The target was a GntR family transcriptional regulator from Micrococcales.

Target sequence: MVEVRNMILTGELLPGEKVHQADLAAQLSVSRIPLREALSRLQAEGVLTHRPNSGYQVSRFSSEDLTELYLMRRLLETELLRSAPLGAQQADRLQEINERLRKVDVATDPETYQAINHEFHFHLFDASPLRLVREEVDRLWYRSGFYRSLYLHEAPTTLQVLHEHGLIIEAVRDEDIEELIRVTDEHRKGTERLAIERLGRSRRR

Starting binder sequence: LKERLKRIRKRFFEKFGELAEIFEEVVQFVEELGLSGDEEIKKALDEFIAAHMETMAKMQRIFRLLRKKLE

Predicted structure:
Amino acid sequence: MVEVRNMILTGELLPGEKVHQADLAAQLSVSRIPLREALSRLQAEGVLTHRPNSGYQVSRFSSEDLTELYLMRRLLETELLRSAPLGAQQADRLQEINERLRKVDVATDPETYQAINHEFHFHLFDASPLRLVREEVDRLWYRSGFYRSLYLHEAPTTLQVLHEHGLIIEAVRDEDIEELIRVTDEHRKGTERLAIERLGRSRRR
Amino acid sequence: LKERLKRIRKRFFEKFGELAEIFEEVVQFVEELGLSGDEEIKKALDEFIAAHMETMAKMQRIFRLLRKKLE
């Protein structure tokens, strides 16, 4: 269930805070089985850590940790892109996804925006035969995406994102792997920079 | 010729991306004025976004067609 993620997003559970399953189940009015499944998923995503004698804790992230997450994303995503098939069919599909993204008002429906943005990038990543790398990249996306959501309250339009997706689409259509890597790197750096900047501001307050 | 086409394409999308950055400054200015909820302004901003993406799609098509002629 998403209620635990929302408690972390709103600051009801703080980084490093222990999660007490019985208290949380009572607070959320859910049974222990669905709660345990949700906590297990959050631990697998890196949102929670599990310690043998302490149970679950909310993971701590610094700006340095976020930088390392984006470093791992850059390295692993590059390998997925090098191993994915490219061409007109893939580019046409990405263009369709990007058109759906354009129609979403991020201010009123950020969850749909994030889901379609994820679908855009994973259309390429999922085509790679490197299954274990894809799985790890997906985990890194959820972790970095979680912190991005905490600190980025964007205006309703993200025209720069749509433009940068257009550059990705054309590199895929051209089968130009070096250009694809270059424009993907620039796109990721822009997102990383904003997330780190906002994380720093949040700590000062 | 192929190389010249690549340079023209690169230059177009770099400049077109700079326009998108300026547009985001317009959006921020609207927010600073407290006008983000104004429906007429929202509609105009959405129309610009649609026009930007349509222009990009048309230019991408031109470059694709030219590339095919050079192959």

All structures and binding effects described here were model predictions, and experiments might show something different.

## Mutant 1: F23A and M53Q

The first mutant combined F23A in the binder's first helix with M53Q in its second. Both original residues lay against target L159, and M53 also met target R102 and L162. The mutant was predicted to associate far less readily than the starting sequence, which remained the working design. No reliable bound arrangement emerged. Stripping hydrophobic surface from around L159 probably contributed, although neither substitution was tested alone.

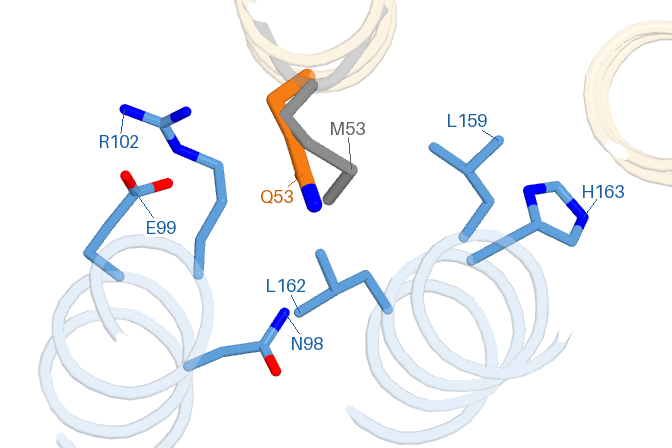
Binder M53Q, with the old side chain in gray, the new in orange, and target residues including R102, L159 and L162 in blue. Throughout, dashed lines are the polar contacts of just the one model drawn; the text follows the consensus of the predictions, so the two can differ.

## Mutant 2: M56F

M56F replaced a second-helix methionine that rested on target H163 and G166. Against the working design, the mutant was predicted to be better, and it was carried forward. The phenylalanine kept both contacts and reached target L167 and E170, although binder Q60 lost its hydrogen bond to the G166 backbone and binder R64 left target R173. Because glycine has no side chain, G166 plausibly left room for a broad ring against the target helix.

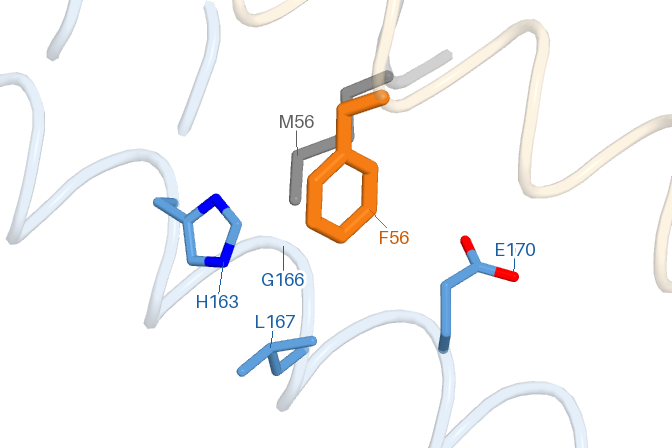
Binder M56F with target H163, G166, L167 and E170.

## Mutant 3: R9K and F16M

R9K and F16M altered the first helix, where R9 formed a salt bridge with target D174 and F16 leaned on target H163. The pair brought a predicted loss of affinity and was set aside. K9 bridged to both target E170 and D174, but M16 only grazed H163, which lost a hydrogen bond from binder H52 and gained one from the backbone of binder G17. Poorer packing at the histidine may have outweighed the added salt bridge.

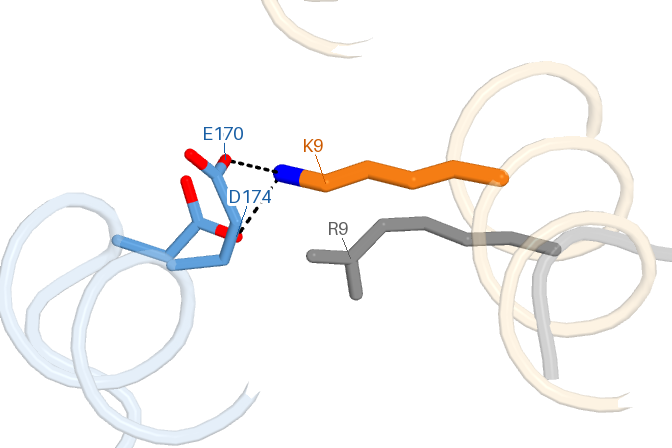
Binder R9K with target E170 and D174.

## Mutant 4: V27H and F56T

V27H changed a first-helix valine that brushed target P156 and T157, while F56T removed the ring covering target H163, G166, L167 and E170. This mutant was predicted to associate much less readily than the working design and was dropped. It could not be placed on the target with confidence. A small, polar threonine was unlikely to replace the ring's packing, but the histidine may also have done harm.

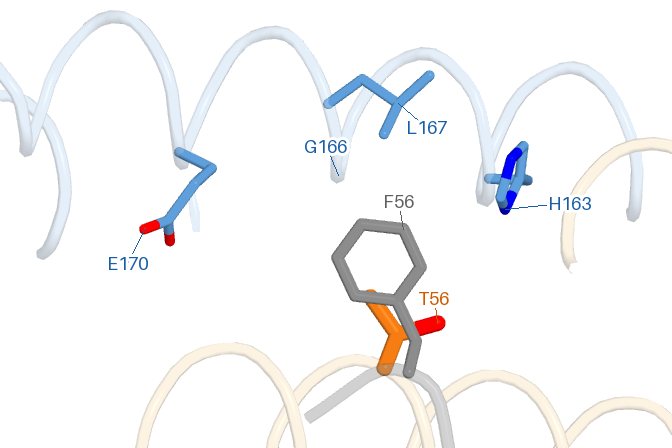
Binder F56T with target H163, G166, L167 and E170.

## Mutant 5: F16M

F16M was next made alone, replacing the first-helix ring beside target H163. The prediction was worse than for the working design, so F16 stayed. Methionine again made only glancing contact, and the hydrogen bond from binder H52 to H163 again disappeared, despite gains elsewhere. F16M could therefore have accounted for the result of mutant 3 without R9K.

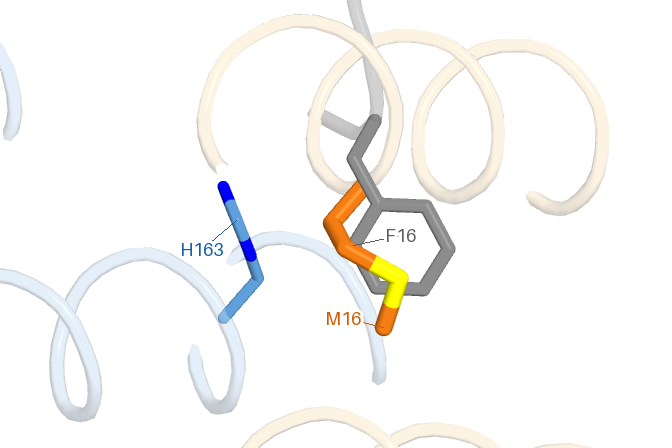
Binder F16M with target H163.

## Mutant 6: F16L and A57R

F16L altered the same neighbour of target H163, and A57R replaced a second-helix alanine that had no lasting target contact. The result was a predicted gain in affinity, and this mutant became the working design. L16 stayed against H163, R57 lightly touched target Q95 and E99, and binder R64 returned to target R173. Leucine may have preserved the packing while arginine brought positive charge near E99, but their contributions were not separated.

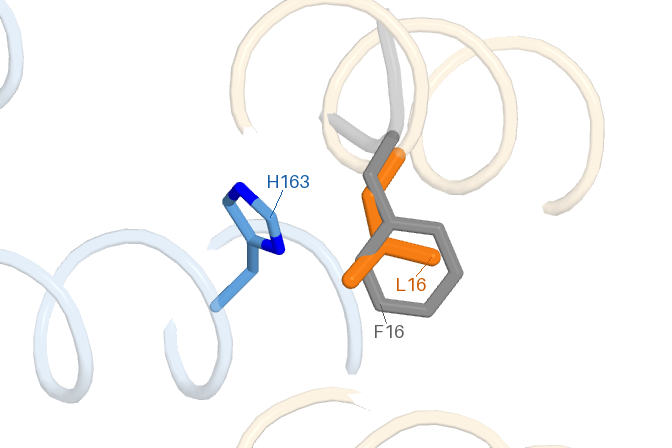
Binder F16L with target H163.

## Mutant 7: Q60H

Q60H replaced a second-helix glutamine lying against target E170. The mutant was expected to associate less readily than the working design, and Q60 was retained. H60 kept the contact and added a hydrogen bond to E170, against which binder F56 also settled. These contacts did not explain the loss.

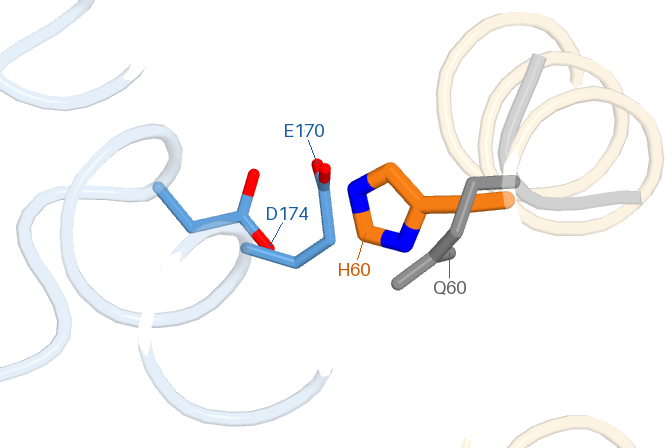
Binder Q60H with target E170 and D174.

## Mutant 8: F48L and I49V

F48L and I49V shortened adjacent second-helix residues that both touched target L159, with I49 also meeting target R102. Relative to the working design, predicted binding was worse, and neither was kept. V49 held both contacts, whereas L48 no longer reached the target consistently. Thinner hydrophobic cover over L159 was a likely cause, though it could not be assigned to one substitution.

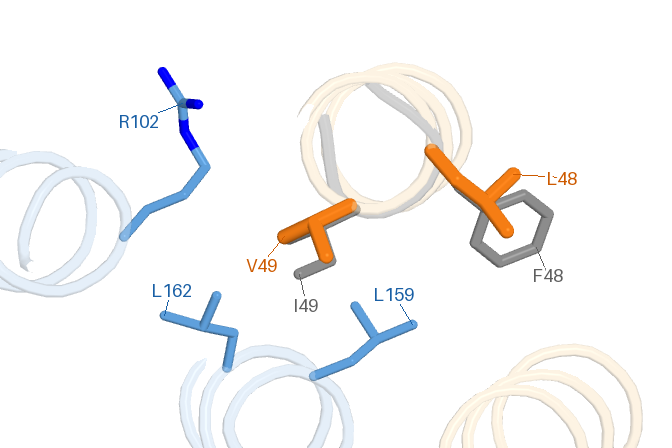
Binder F48L and I49V with target R102, L159 and L162.

## Mutant 9: F13N and E21K

F13N and E21K both lay in the first helix. F13 had rested on target L167 and made a backbone hydrogen bond to target H163, while E21 scarcely reached target Q160. The pair gave a large predicted gain in affinity and entered the working design.

N13 preserved both interactions, and K21 settled against Q160. Binder R9 gained a salt bridge to target E170, binder F56 contacted that same residue, and the backbone of binder G17 bonded to H163. Lysine may have suited this acidic target face, and the smaller asparagine may have let the helix sit closer, but neither could be credited alone.

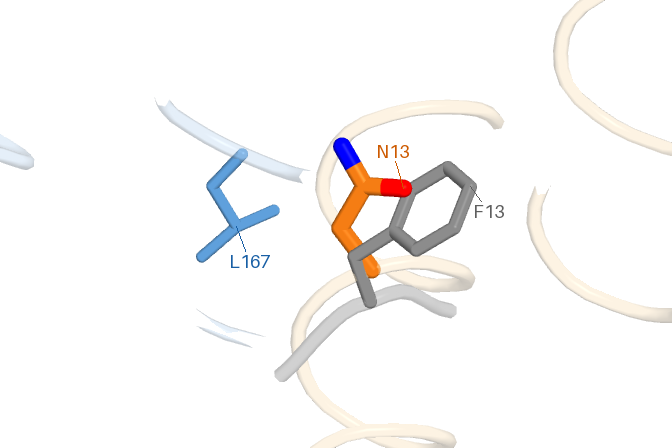
Binder F13N with target L167.

## Mutant 10: N13L and G17T

N13L and G17T changed two residues that made backbone hydrogen bonds to target H163, with N13 also touching target L167. The mutant was predicted to associate less readily than the working design and was discarded. L13 still met L167, and T17 touched and hydrogen-bonded to H163, but both backbone bonds were gone and binder K21 left target Q160. Added bulk where glycine had been may have displaced the helix, although N13L could have shared responsibility.

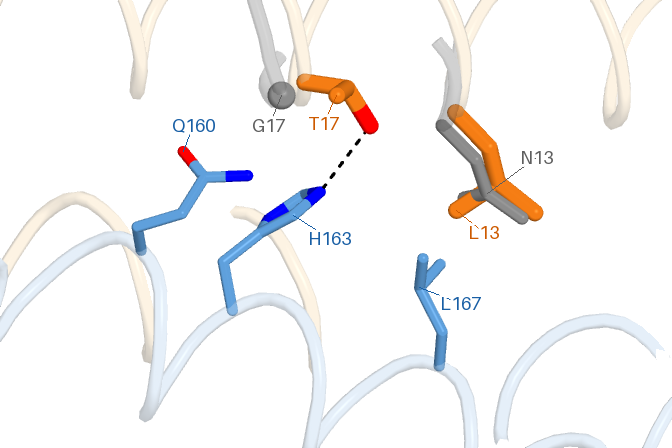
Binder N13L and G17T with target Q160, H163 and L167.

## Mutant 11: L16M

L16M exchanged the leucine against target H163 for methionine. The mutant was computed to be about equivalent to the working design, which kept L16. M16 only skimmed H163, binder H52 traded its hydrogen bond to that residue for packing, and binder M53 shifted from H163 to target R102. The H52 bond had also vanished in mutants 3 and 5, so its loss alone seemed insufficient to explain their decline.

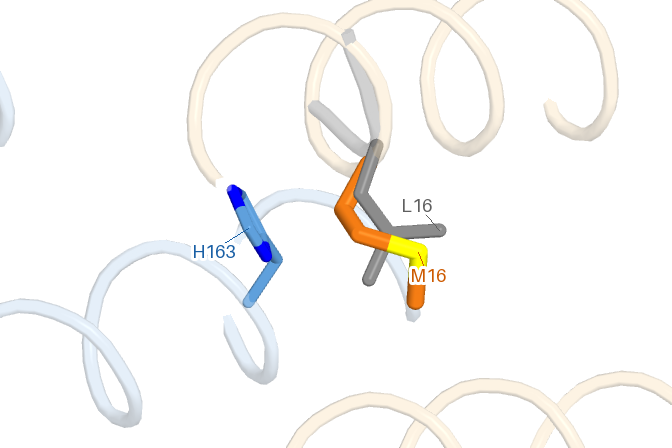
Binder L16M with target H163.

## Mutant 12: E31K

E31K reversed the charge of a first-helix residue with no persistent target contact. Predicted affinity was roughly at parity, and the substitution was not adopted. K31 just reached target E154, probably too peripherally for the opposite charges to matter.

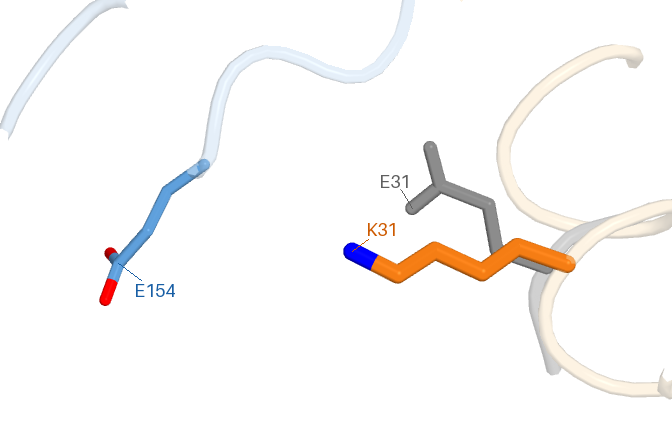
Binder E31K with target E154.

## Mutant 13: E24G

E24G removed a first-helix side chain that lay against target T157 and Q160 and hydrogen-bonded to the Q160 backbone. The mutant was predicted to associate about as readily as the working design, which was left unchanged. Glycine retained only faint contact with T157, suggesting that the glutamate's interactions offered little net benefit.

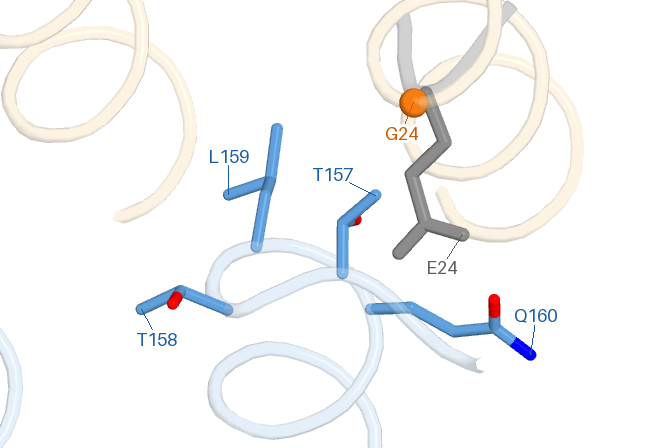
Binder E24G with target T157, T158, L159 and Q160.

## Mutant 14: R9P and R57E

R9P and R57E replaced an arginine in each helix. R9 had formed salt bridges with target E170 and D174, while R57 had paired with target E99 and touched target Q95. Against the working design the prediction was worse, and both arginines stayed. P9 made no stable contact, and E57 merely brushed Q95. Lost salt bridges, repulsion from E99 and helix distortion by proline were all plausible causes.

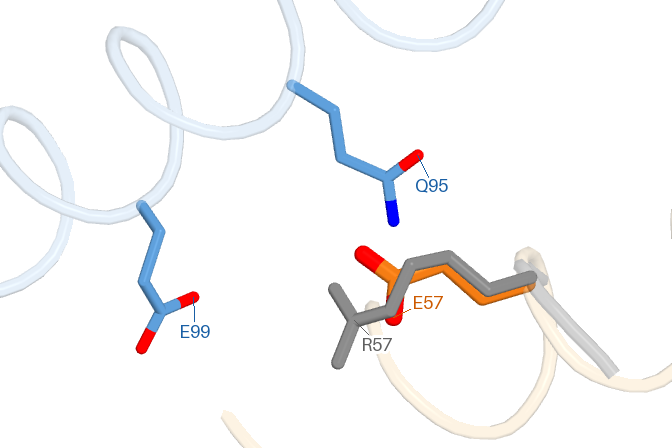
Binder R57E with target Q95 and E99.

## Mutant 15: F23L

F23L replaced the first-helix ring resting on target L159. It produced a predicted loss of affinity and was not retained. Leucine still met L159, so the contacts gave no clear explanation, though the larger ring may have filled the space more completely.

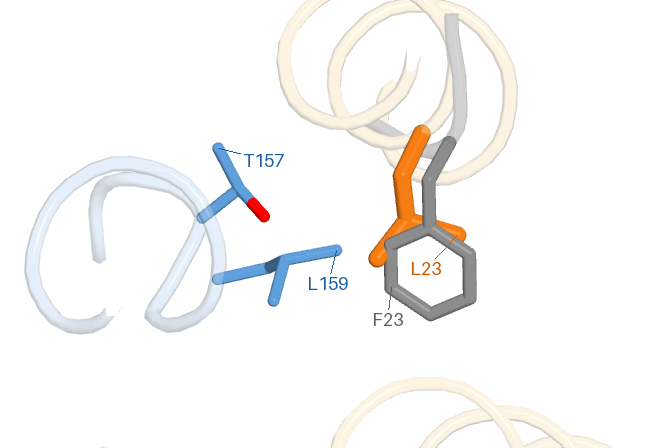
Binder F23L with target T157 and L159.

## Mutant 16: L16M and E24G

L16M and E24G were combined, altering the leucine on target H163 and the glutamate on target T157 and Q160. The mutant was expected to associate about as readily as the working design, which again stood. Both new residues made only marginal contact, and binder H52 and M53 rearranged as in mutant 11. Substitutions tolerated separately thus appeared to be tolerated together.

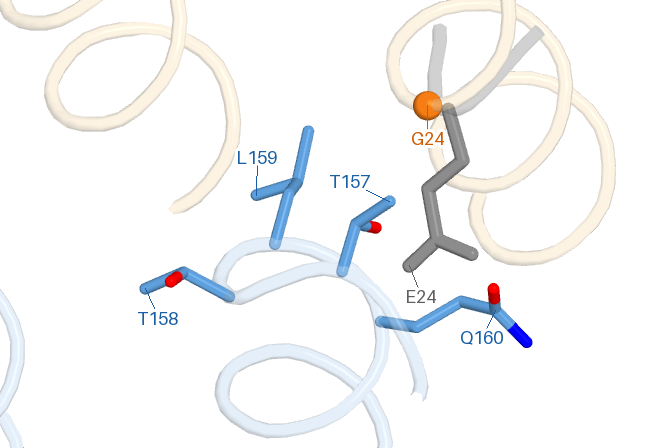
Binder E24G in the double mutant, with target T157, T158, L159 and Q160.

## The final design and the target's preferences

The best design overall was mutant 9, which carried F13N, F16L, E21K, M56F and A57R and was predicted to bind far better than the starting sequence.

Final binder sequence: LKERLKRIRKRFNEKLGELAKIFEEVVQFVEELGLSGDEEIKKALDEFIAAHMETFRKMQRIFRLLRKKLE

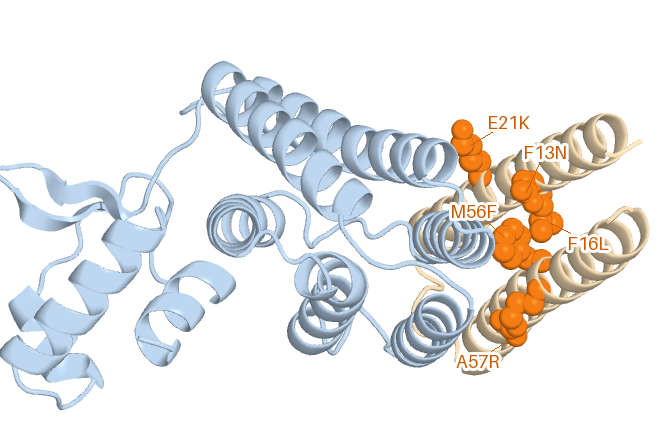
The final complex, with the target in pale blue, the binder in pale orange and side chains differing from the start as orange spheres.

The predictions favored bulky hydrophobic residues around target L159, supplied by binder F23, F48 and I49, with M53 nearby. They also favored an aromatic ring at binder position 56 over target H163, G166 and L167, the only improvement traced to a single substitution. Along the first helix, the preferred combination placed N13, L16 and a compact G17 beside target H163, with K21 at target Q160. Binder arginines 9, 57, 64 and 67 complemented the acidic target residues E99, E170 and D174.

Binder positions 24 and 31 tolerated the substitutions tried, and methionine could stand in for L16, although it had fared worse than F16 in an earlier background. The changes to avoid, several seen only in pairs, were shrinking the hydrophobic residues around target L159, removing the binder's ring at 56, enlarging its G17, placing histidine at 60, and giving up its arginines at 9 and 57 for proline and glutamate.